# Replacements in a minibinder against the toxin YafQ

The target was the bacterial mRNA interferase toxin YafQ.

Target sequence: MRQPRYSSQFKRDVKSAQKRGKDMNKLKVLMRLLIDNRPLPANYQDHLLRGEWKAFRDAHIEPDWLLIYKVVGDVVRFERTGRHSDLFDE

Starting binder sequence: MTKEEREKRARVLVDAIELIVFAKSDEEEKKILKEFEDLIYEKAGDKADKHMKSLKSILNLPDGNDFDELANFFYEEFKELKKIAKKFNQ

Structure prediction before any mutation:
Amino acid sequence: MRQPRYSSQFKRDVKSAQKRGKDMNKLKVLMRLLIDNRPLPANYQDHLLRGEWKAFRDAHIEPDWLLIYKVVGDVVRFERTGRHSDLFDE
Amino acid sequence: MTKEEREKRARVLVDAIELIVFAKSDEEEKKILKEFEDLIYEKAGDKADKHMKSLKSILNLPDGNDFDELANFFYEEFKELKKIAKKFNQ
């Protein structure tokens, strides 16, 4: 079982997703899989990021609802969540 | 302590921290954090400052952490934690 860490921006991102009416249970399920160190189902499309997000991973809660996270040893860091355009300046 | 016992205590802490992480607003987050601070200073004795440091580190606030000691604290104070969760409908 991994130890979670939560960025300040992640908490703000969660509040923003709640205001948009997103289902927080979907995000919680994915976070718990990552905390439990369980394989992610393929539909999450989990993959490594590059560039400024080097060593971070991206998983899809929904097609345009992403979780950006990083695993170092037994720690999982939840860095950002939200729409692709909000996270990547696109 | 067995791996299973450690994981059970870690799950209590993860659930507790989710009350803060999934707060609907900055105002609600501050209120929940205040409840946790009051509980820690009421019940943790001479470990209160250490537990506060761990909580702040997990939430990306200033200071270090000891995840396992904080997990043990919230596990022992589970009845009080449930009262806080009910107060905020979590």

All structures and outcomes described here were predicted by computation, and none was checked by experiment.

## F22V, E29N and F67M

The first mutant combined F22V, E29N and F67M and was predicted to bind far worse than the starting design, which remained the reference. In that design, binder Phe22 lay against target Val14, Met24, Leu27, Lys28 and Met31. Binder Glu29 formed salt bridges with target Lys11 and Lys15, and binder Phe67 rested on target Gln3 and Pro4.

The mutant could not be placed reliably on the target, so its contacts were unknown. Losing aromatic bulk and a complementary charge together was a plausible cause, but no single replacement could be blamed.

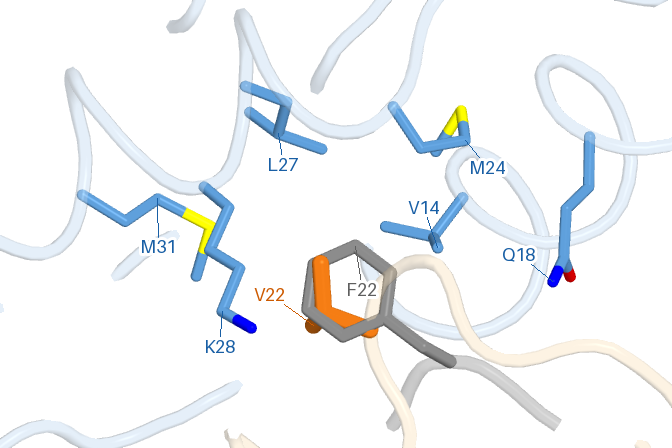
F22V is shown with target Val14, Gln18, Met24, Leu27, Lys28 and Met31, with the old side chain in gray, the new one in orange and target residues in blue. Dashes in these pictures mark polar contacts in a single prediction; the text goes by what most predictions agree on, which may be fewer bonds.

## I58V

I58V was predicted to leave binding about the same and was not kept. Like isoleucine, valine at this position in the binder's third helix touched target Tyr6 and shared a backbone-to-backbone hydrogen bond with it, which probably explained the tolerance. Next door, binder Leu59 lost its backbone hydrogen bond to target Lys11 at no evident cost.

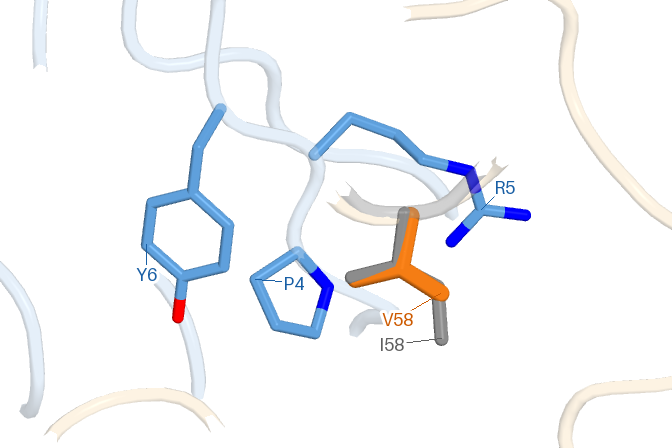
I58V is shown with target Pro4, Arg5 and Tyr6.

## E29Q

The E29Q mutant was expected to be a weaker binder, so the reference stood. Glutamate in the binder's second helix had made salt bridges with target Lys11 and Lys15, whereas glutamine made only a hydrogen bond to Lys15. Because the side chains are similar in size, the result suggested that these lysines favored a negatively charged partner.

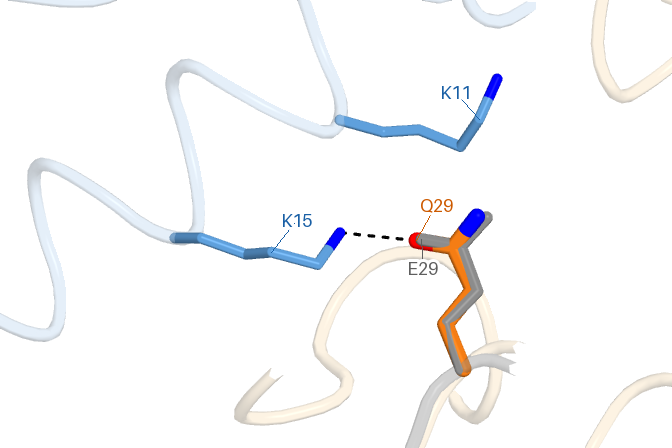
E29Q is shown with target Lys11 and Lys15.

## F22Y

F22Y was predicted to diminish binding and was dropped. At the end of the binder's first helix, tyrosine preserved the backbone hydrogen bond to target Gln18 and the contacts with Val14, Met24 and Lys28, but lost those with Leu27 and Met31. Its polar hydroxyl may have kept the ring from settling into this largely hydrophobic patch.

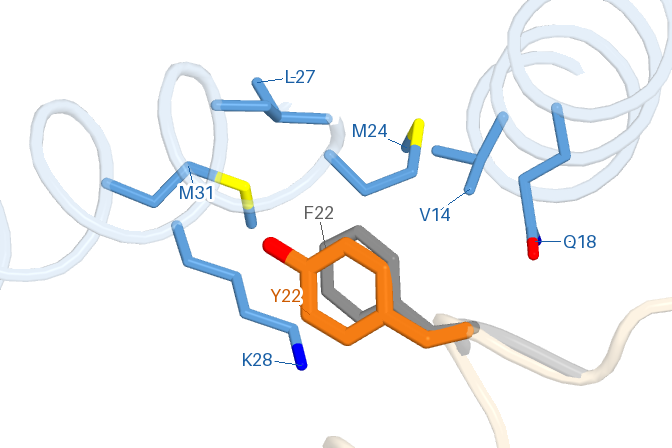
F22Y is shown with target Val14, Gln18, Met24, Leu27, Lys28 and Met31.

## A10M, S25N and L61G

Together, A10M, S25N and L61G were predicted to boost binding, and this mutant became the reference. In the first helix, binder Met10 lay against target Met1, as alanine had. In the binder's loops, Asn25 only grazed target Lys15, like the serine before it, and Gly61 came just within reach of target Arg77, whereas leucine had made no lasting contact. Binder Phe67 also traded target Pro4 for Arg5.

These small shifts did not clearly explain the gain. A larger hydrophobic side chain at position 10 or a more flexible backbone at 61 could have helped, but the mutant did not separate the effects.

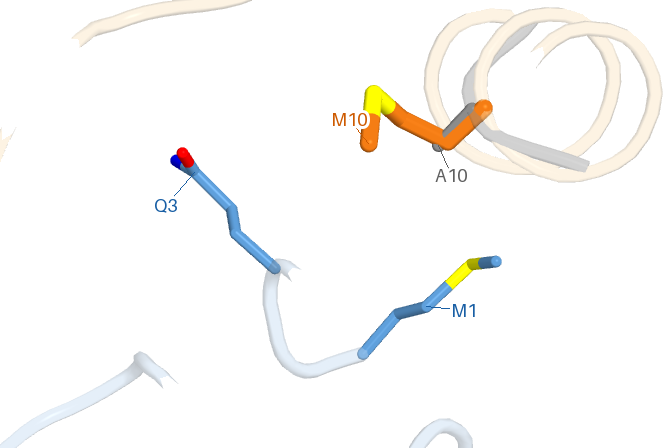
A10M is shown with target Met1 and Gln3.

## F22M

With F22M, the design was predicted to bind about as well as the reference, which kept Phe22. Methionine retained the contacts with target Val14, Met24, Leu27 and Lys28 and the backbone hydrogen bond to Gln18, but did not reach Met31. Elsewhere, binder Glu18 gained contact with target Lys28, and binder Val21 lost contact with target Lys11. Set beside F22Y, this suggested that a nonpolar side chain reaching target Leu27 mattered more than an aromatic ring.

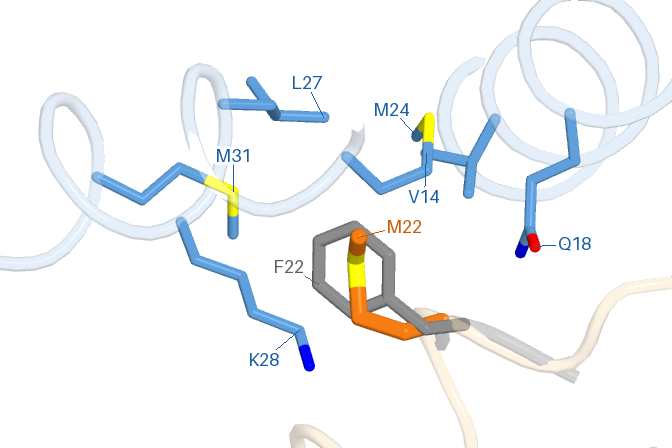
F22M is shown with target Val14, Gln18, Met24, Leu27, Lys28 and Met31.

## M10E

M10E made no appreciable difference to predicted binding and was not carried forward. Glutamate still lay against target Met1, so that contact apparently did not require a hydrophobic residue. The backbone of binder Gly61 gained a hydrogen bond to target Arg77, and binder Phe67 returned from target Arg5 to Pro4. Meanwhile, binder Val14 and Val21 lost touch with target Ile35 and Lys11, respectively. These gains and losses may have offset each other.

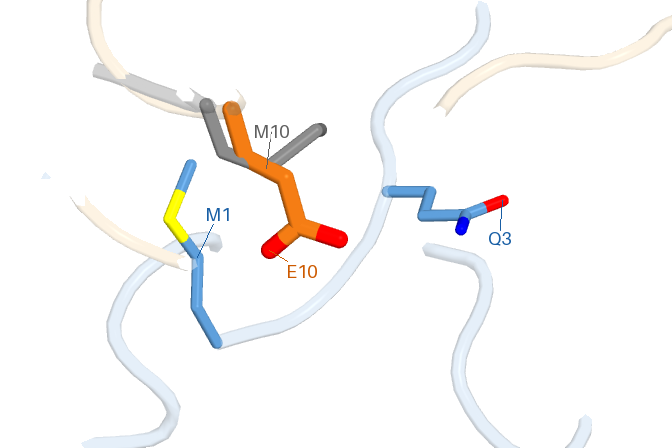
M10E is shown with target Met1 and Gln3.

## D63Y

The D63Y mutant was expected to be neither a stronger nor a weaker binder, and the reference was unchanged. Aspartate in this binder loop had only brushed target Arg5, and tyrosine found no consistent partner. At this stage the position seemed to have little interaction to lose.

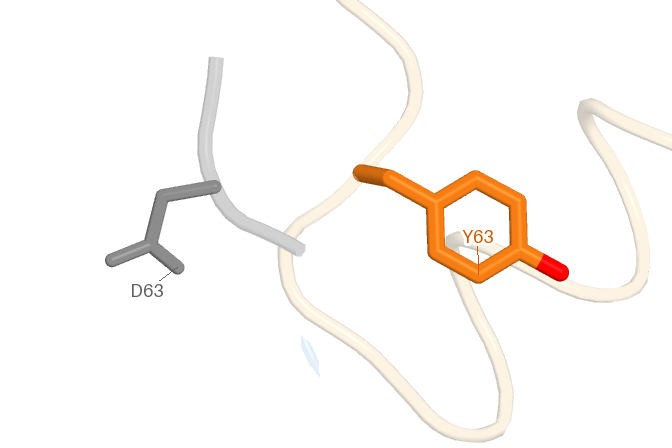
D63Y is shown with the old binder laid onto the new pose, with no target residue close enough to be drawn.

## M10L, N25S and D26E

Predicted binding stayed about level with M10L, N25S and D26E, and none was kept. Binder Leu10 maintained the contact with target Met1, and binder Ser25 remained at the fringe of target Lys15. In the second helix, binder Glu26 rested against that lysine without the salt bridge that aspartate had made.

Binder Gly61 gained a backbone hydrogen bond to target Arg77, while binder Ala23 lost its own to target Gln18. The replaced positions appeared tolerant, although opposing effects could have cancelled.

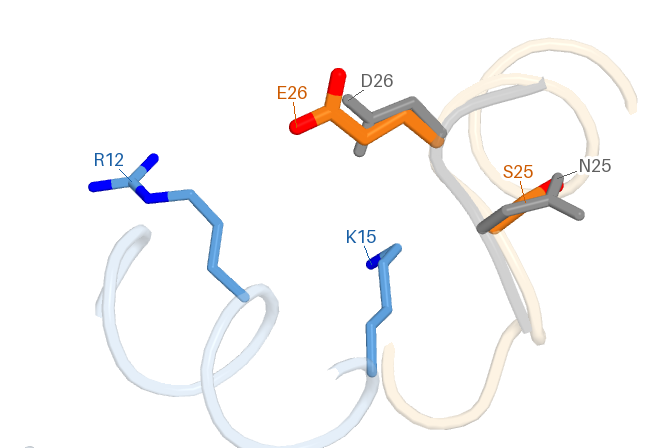
D26E and N25S are shown with target Arg12 and Lys15.

## V14I

The V14I mutant was predicted to bind better and became the reference. Isoleucine in the binder's first helix sat against target Pro4 and Ile35, as valine had, and its extra carbon probably filled that hydrophobic space more fully.

Adjustments elsewhere may also have contributed. Binder Met10 reached target Gln3, binder Asn65 gained a hydrogen bond to target Arg5, and binder Phe67 shifted from target Arg5 to Pro4.

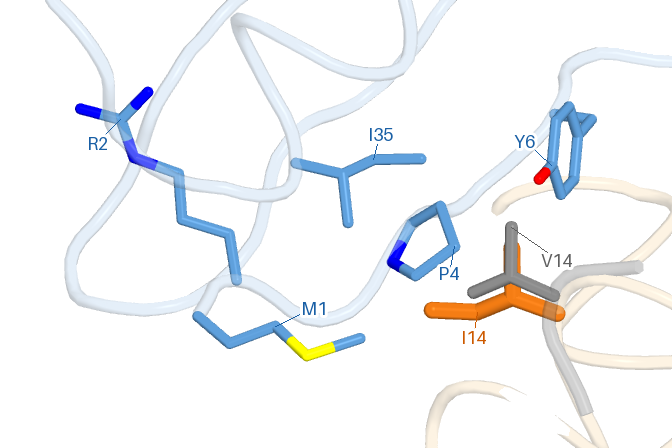
V14I is shown with target Met1, Arg2, Pro4, Tyr6 and Ile35.

## G61A

G61A was predicted to diminish binding, so glycine stayed. Binder Gly61 had made only glancing contact with target Tyr6 and Arg77, while alanine formed a backbone hydrogen bond to Arg77. The contacts therefore did not explain the loss. Glycine can adopt backbone angles that are unfavorable for other residues, and this loop may have needed that freedom.

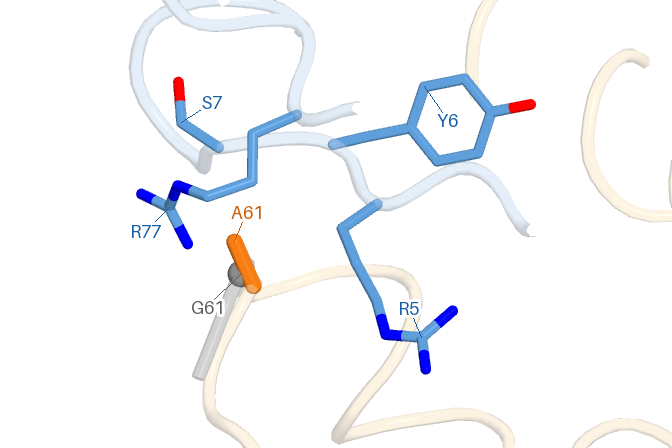
G61A is shown with target Arg5, Tyr6, Ser7 and Arg77.

## E7V, D26Q and L59Y

The mutant carrying E7V, D26Q and L59Y was expected to be a weaker binder and was set aside. Binder Val7 kept the contact with target Met1, but binder Gln26 gave up the salt bridge to target Lys15 and scarcely reached it. In the third helix, binder Tyr59 leaned on target Lys11 in place of leucine's backbone hydrogen bond.

Around that same lysine, binder Glu29 changed from simple contact to a salt bridge, and binder Asn60 came into contact. Binder Ala23 lost its backbone hydrogen bond to target Gln18. The missing charge at 26 or the bulky ring at 59 might have been responsible, but neither was tried alone.

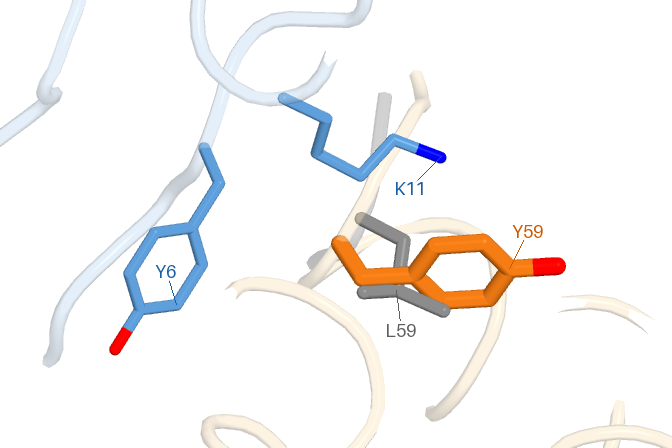
L59Y is shown with target Tyr6 and Lys11.

## I14E

With I14E, the design was predicted to bind worse, and isoleucine was retained. Glutamate still touched target Pro4 and Ile35, and it added a contact with target Met1 and a salt bridge with Arg32. However, binder Arg11 now lay close to the like charge of that arginine. Binder Met10 lost target Gln3, binder Asn65 lost its hydrogen bond to target Arg5, and binder Phe67 slipped from target Pro4 to Arg5. The new salt bridge probably could not repay the cost of putting a charge against a hydrophobic surface.

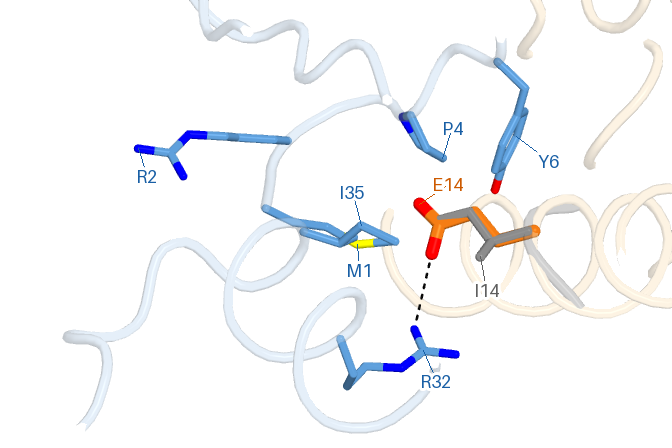
I14E is shown with target Met1, Arg2, Pro4, Tyr6, Arg32 and Ile35.

## P62K

P62K was predicted to boost binding and was adopted into the reference. Proline in this binder loop had made no stable contact with the target. Lysine formed a backbone hydrogen bond to target Arg5, and neighboring binder Asp63 gained a salt bridge with target Arg77. Since proline restricts the backbone, the benefit may have come more from letting the loop rearrange than from lysine's charge.

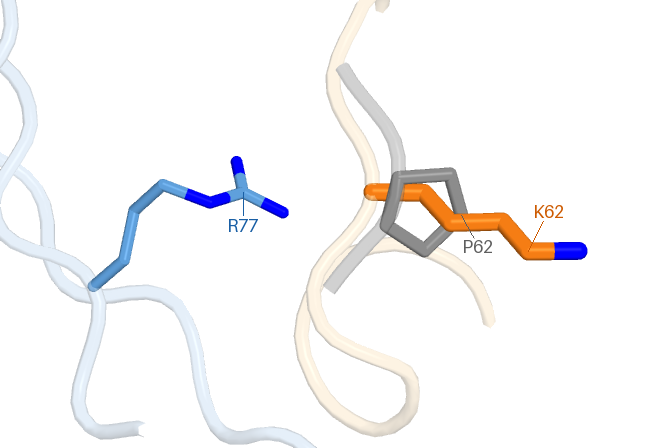
P62K is shown with target Arg77.

## R11K

R11K left predicted binding essentially unchanged and was not kept. Lysine in the binder's first helix stayed against target Met1 but lacked arginine's salt bridge with target Asp36, which suggested that this pairing contributed little.

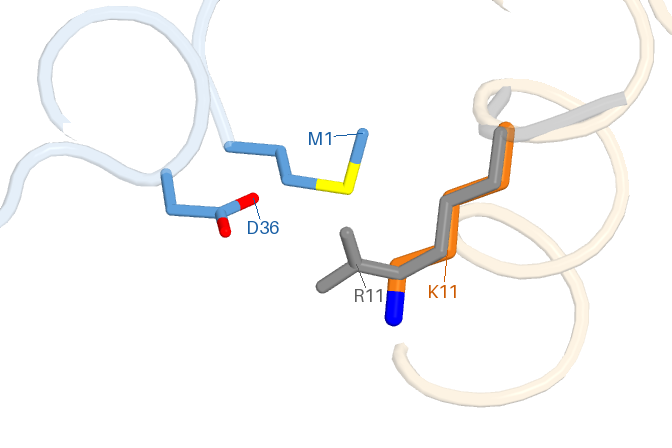
R11K is shown with target Met1 and Asp36.

## R11Q

The R11Q mutant was expected to bind on a par with the reference, which kept Arg11. Glutamine also preserved the contact with target Met1 and lost the salt bridge to target Asp36. Even the positive charge thus seemed dispensable, perhaps because surface salt bridges compete with water and often yield little net benefit.

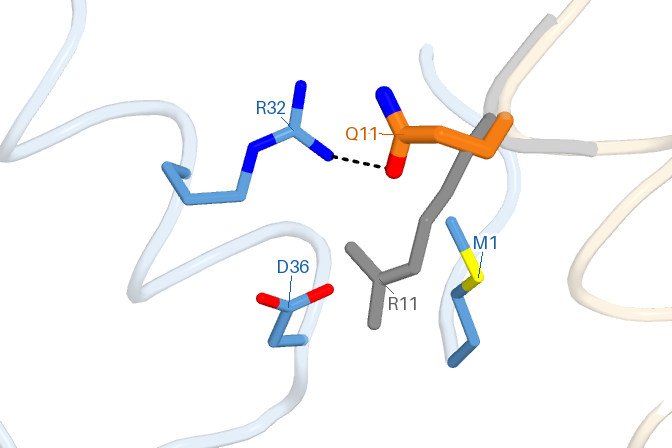
R11Q is shown with target Met1, Arg32 and Asp36.

## The design with A10M, V14I, S25N, L61G and P62K

The best design overall was the P62K mutant, which also carried A10M, V14I, S25N and L61G. It was predicted to bind far better than the starting design, and its interface was modelled with confidence.

Final binder sequence: MTKEEREKRMRVLIDAIELIVFAKNDEEEKKILKEFEDLIYEKAGDKADKHMKSLKSILNGKDGNDFDELANFFYEEFKELKKIAKKFNQ

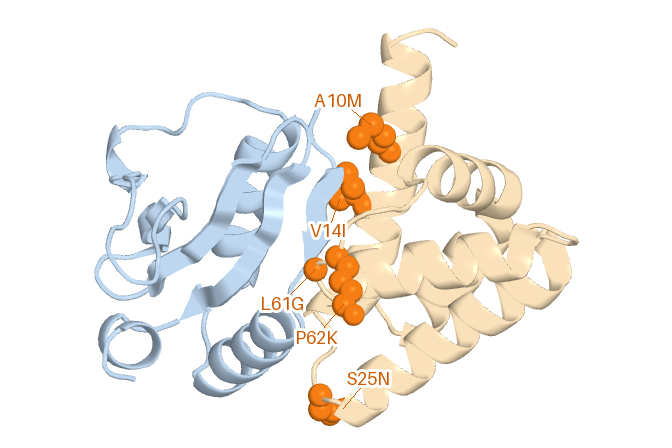
The whole final complex is shown with the target in pale blue, the binder in pale orange and the side chains that differ from the start as orange spheres.

## What the predictions favored against YafQ

Along the binder's first helix, the predictions favored well-fitted hydrophobic side chains. Isoleucine was the best residue tried at position 14, against target Pro4 and Ile35. Phenylalanine or methionine suited position 22, against the patch around target Met24 and Leu27. Binder Ile17 and Val21 met target Tyr6 but were never varied, and position 58 accepted isoleucine or valine beside the same tyrosine.

Near the target's basic residues, the predictions favored a negative charge at binder position 29, facing target Lys15, and a loop with glycine at 61 and lysine in place of proline at 62. In the final model, the backbones of binder Ile58, Asn60 and Gly61 hydrogen-bonded to that of target Tyr6, and binder Asp63 formed salt bridges with target Arg5 and Arg77. Binder positions 10 and 11, beside target Met1, tolerated varied chemistry.

The replacements to avoid, by these predictions, were glutamate at binder position 14, tyrosine at 22, a neutral amide at 29 and even a side chain as small as alanine's at 61. F22V with E29N and F67M, and E7V with D26Q and L59Y, were disfavored as combinations, with the share of each replacement unresolved.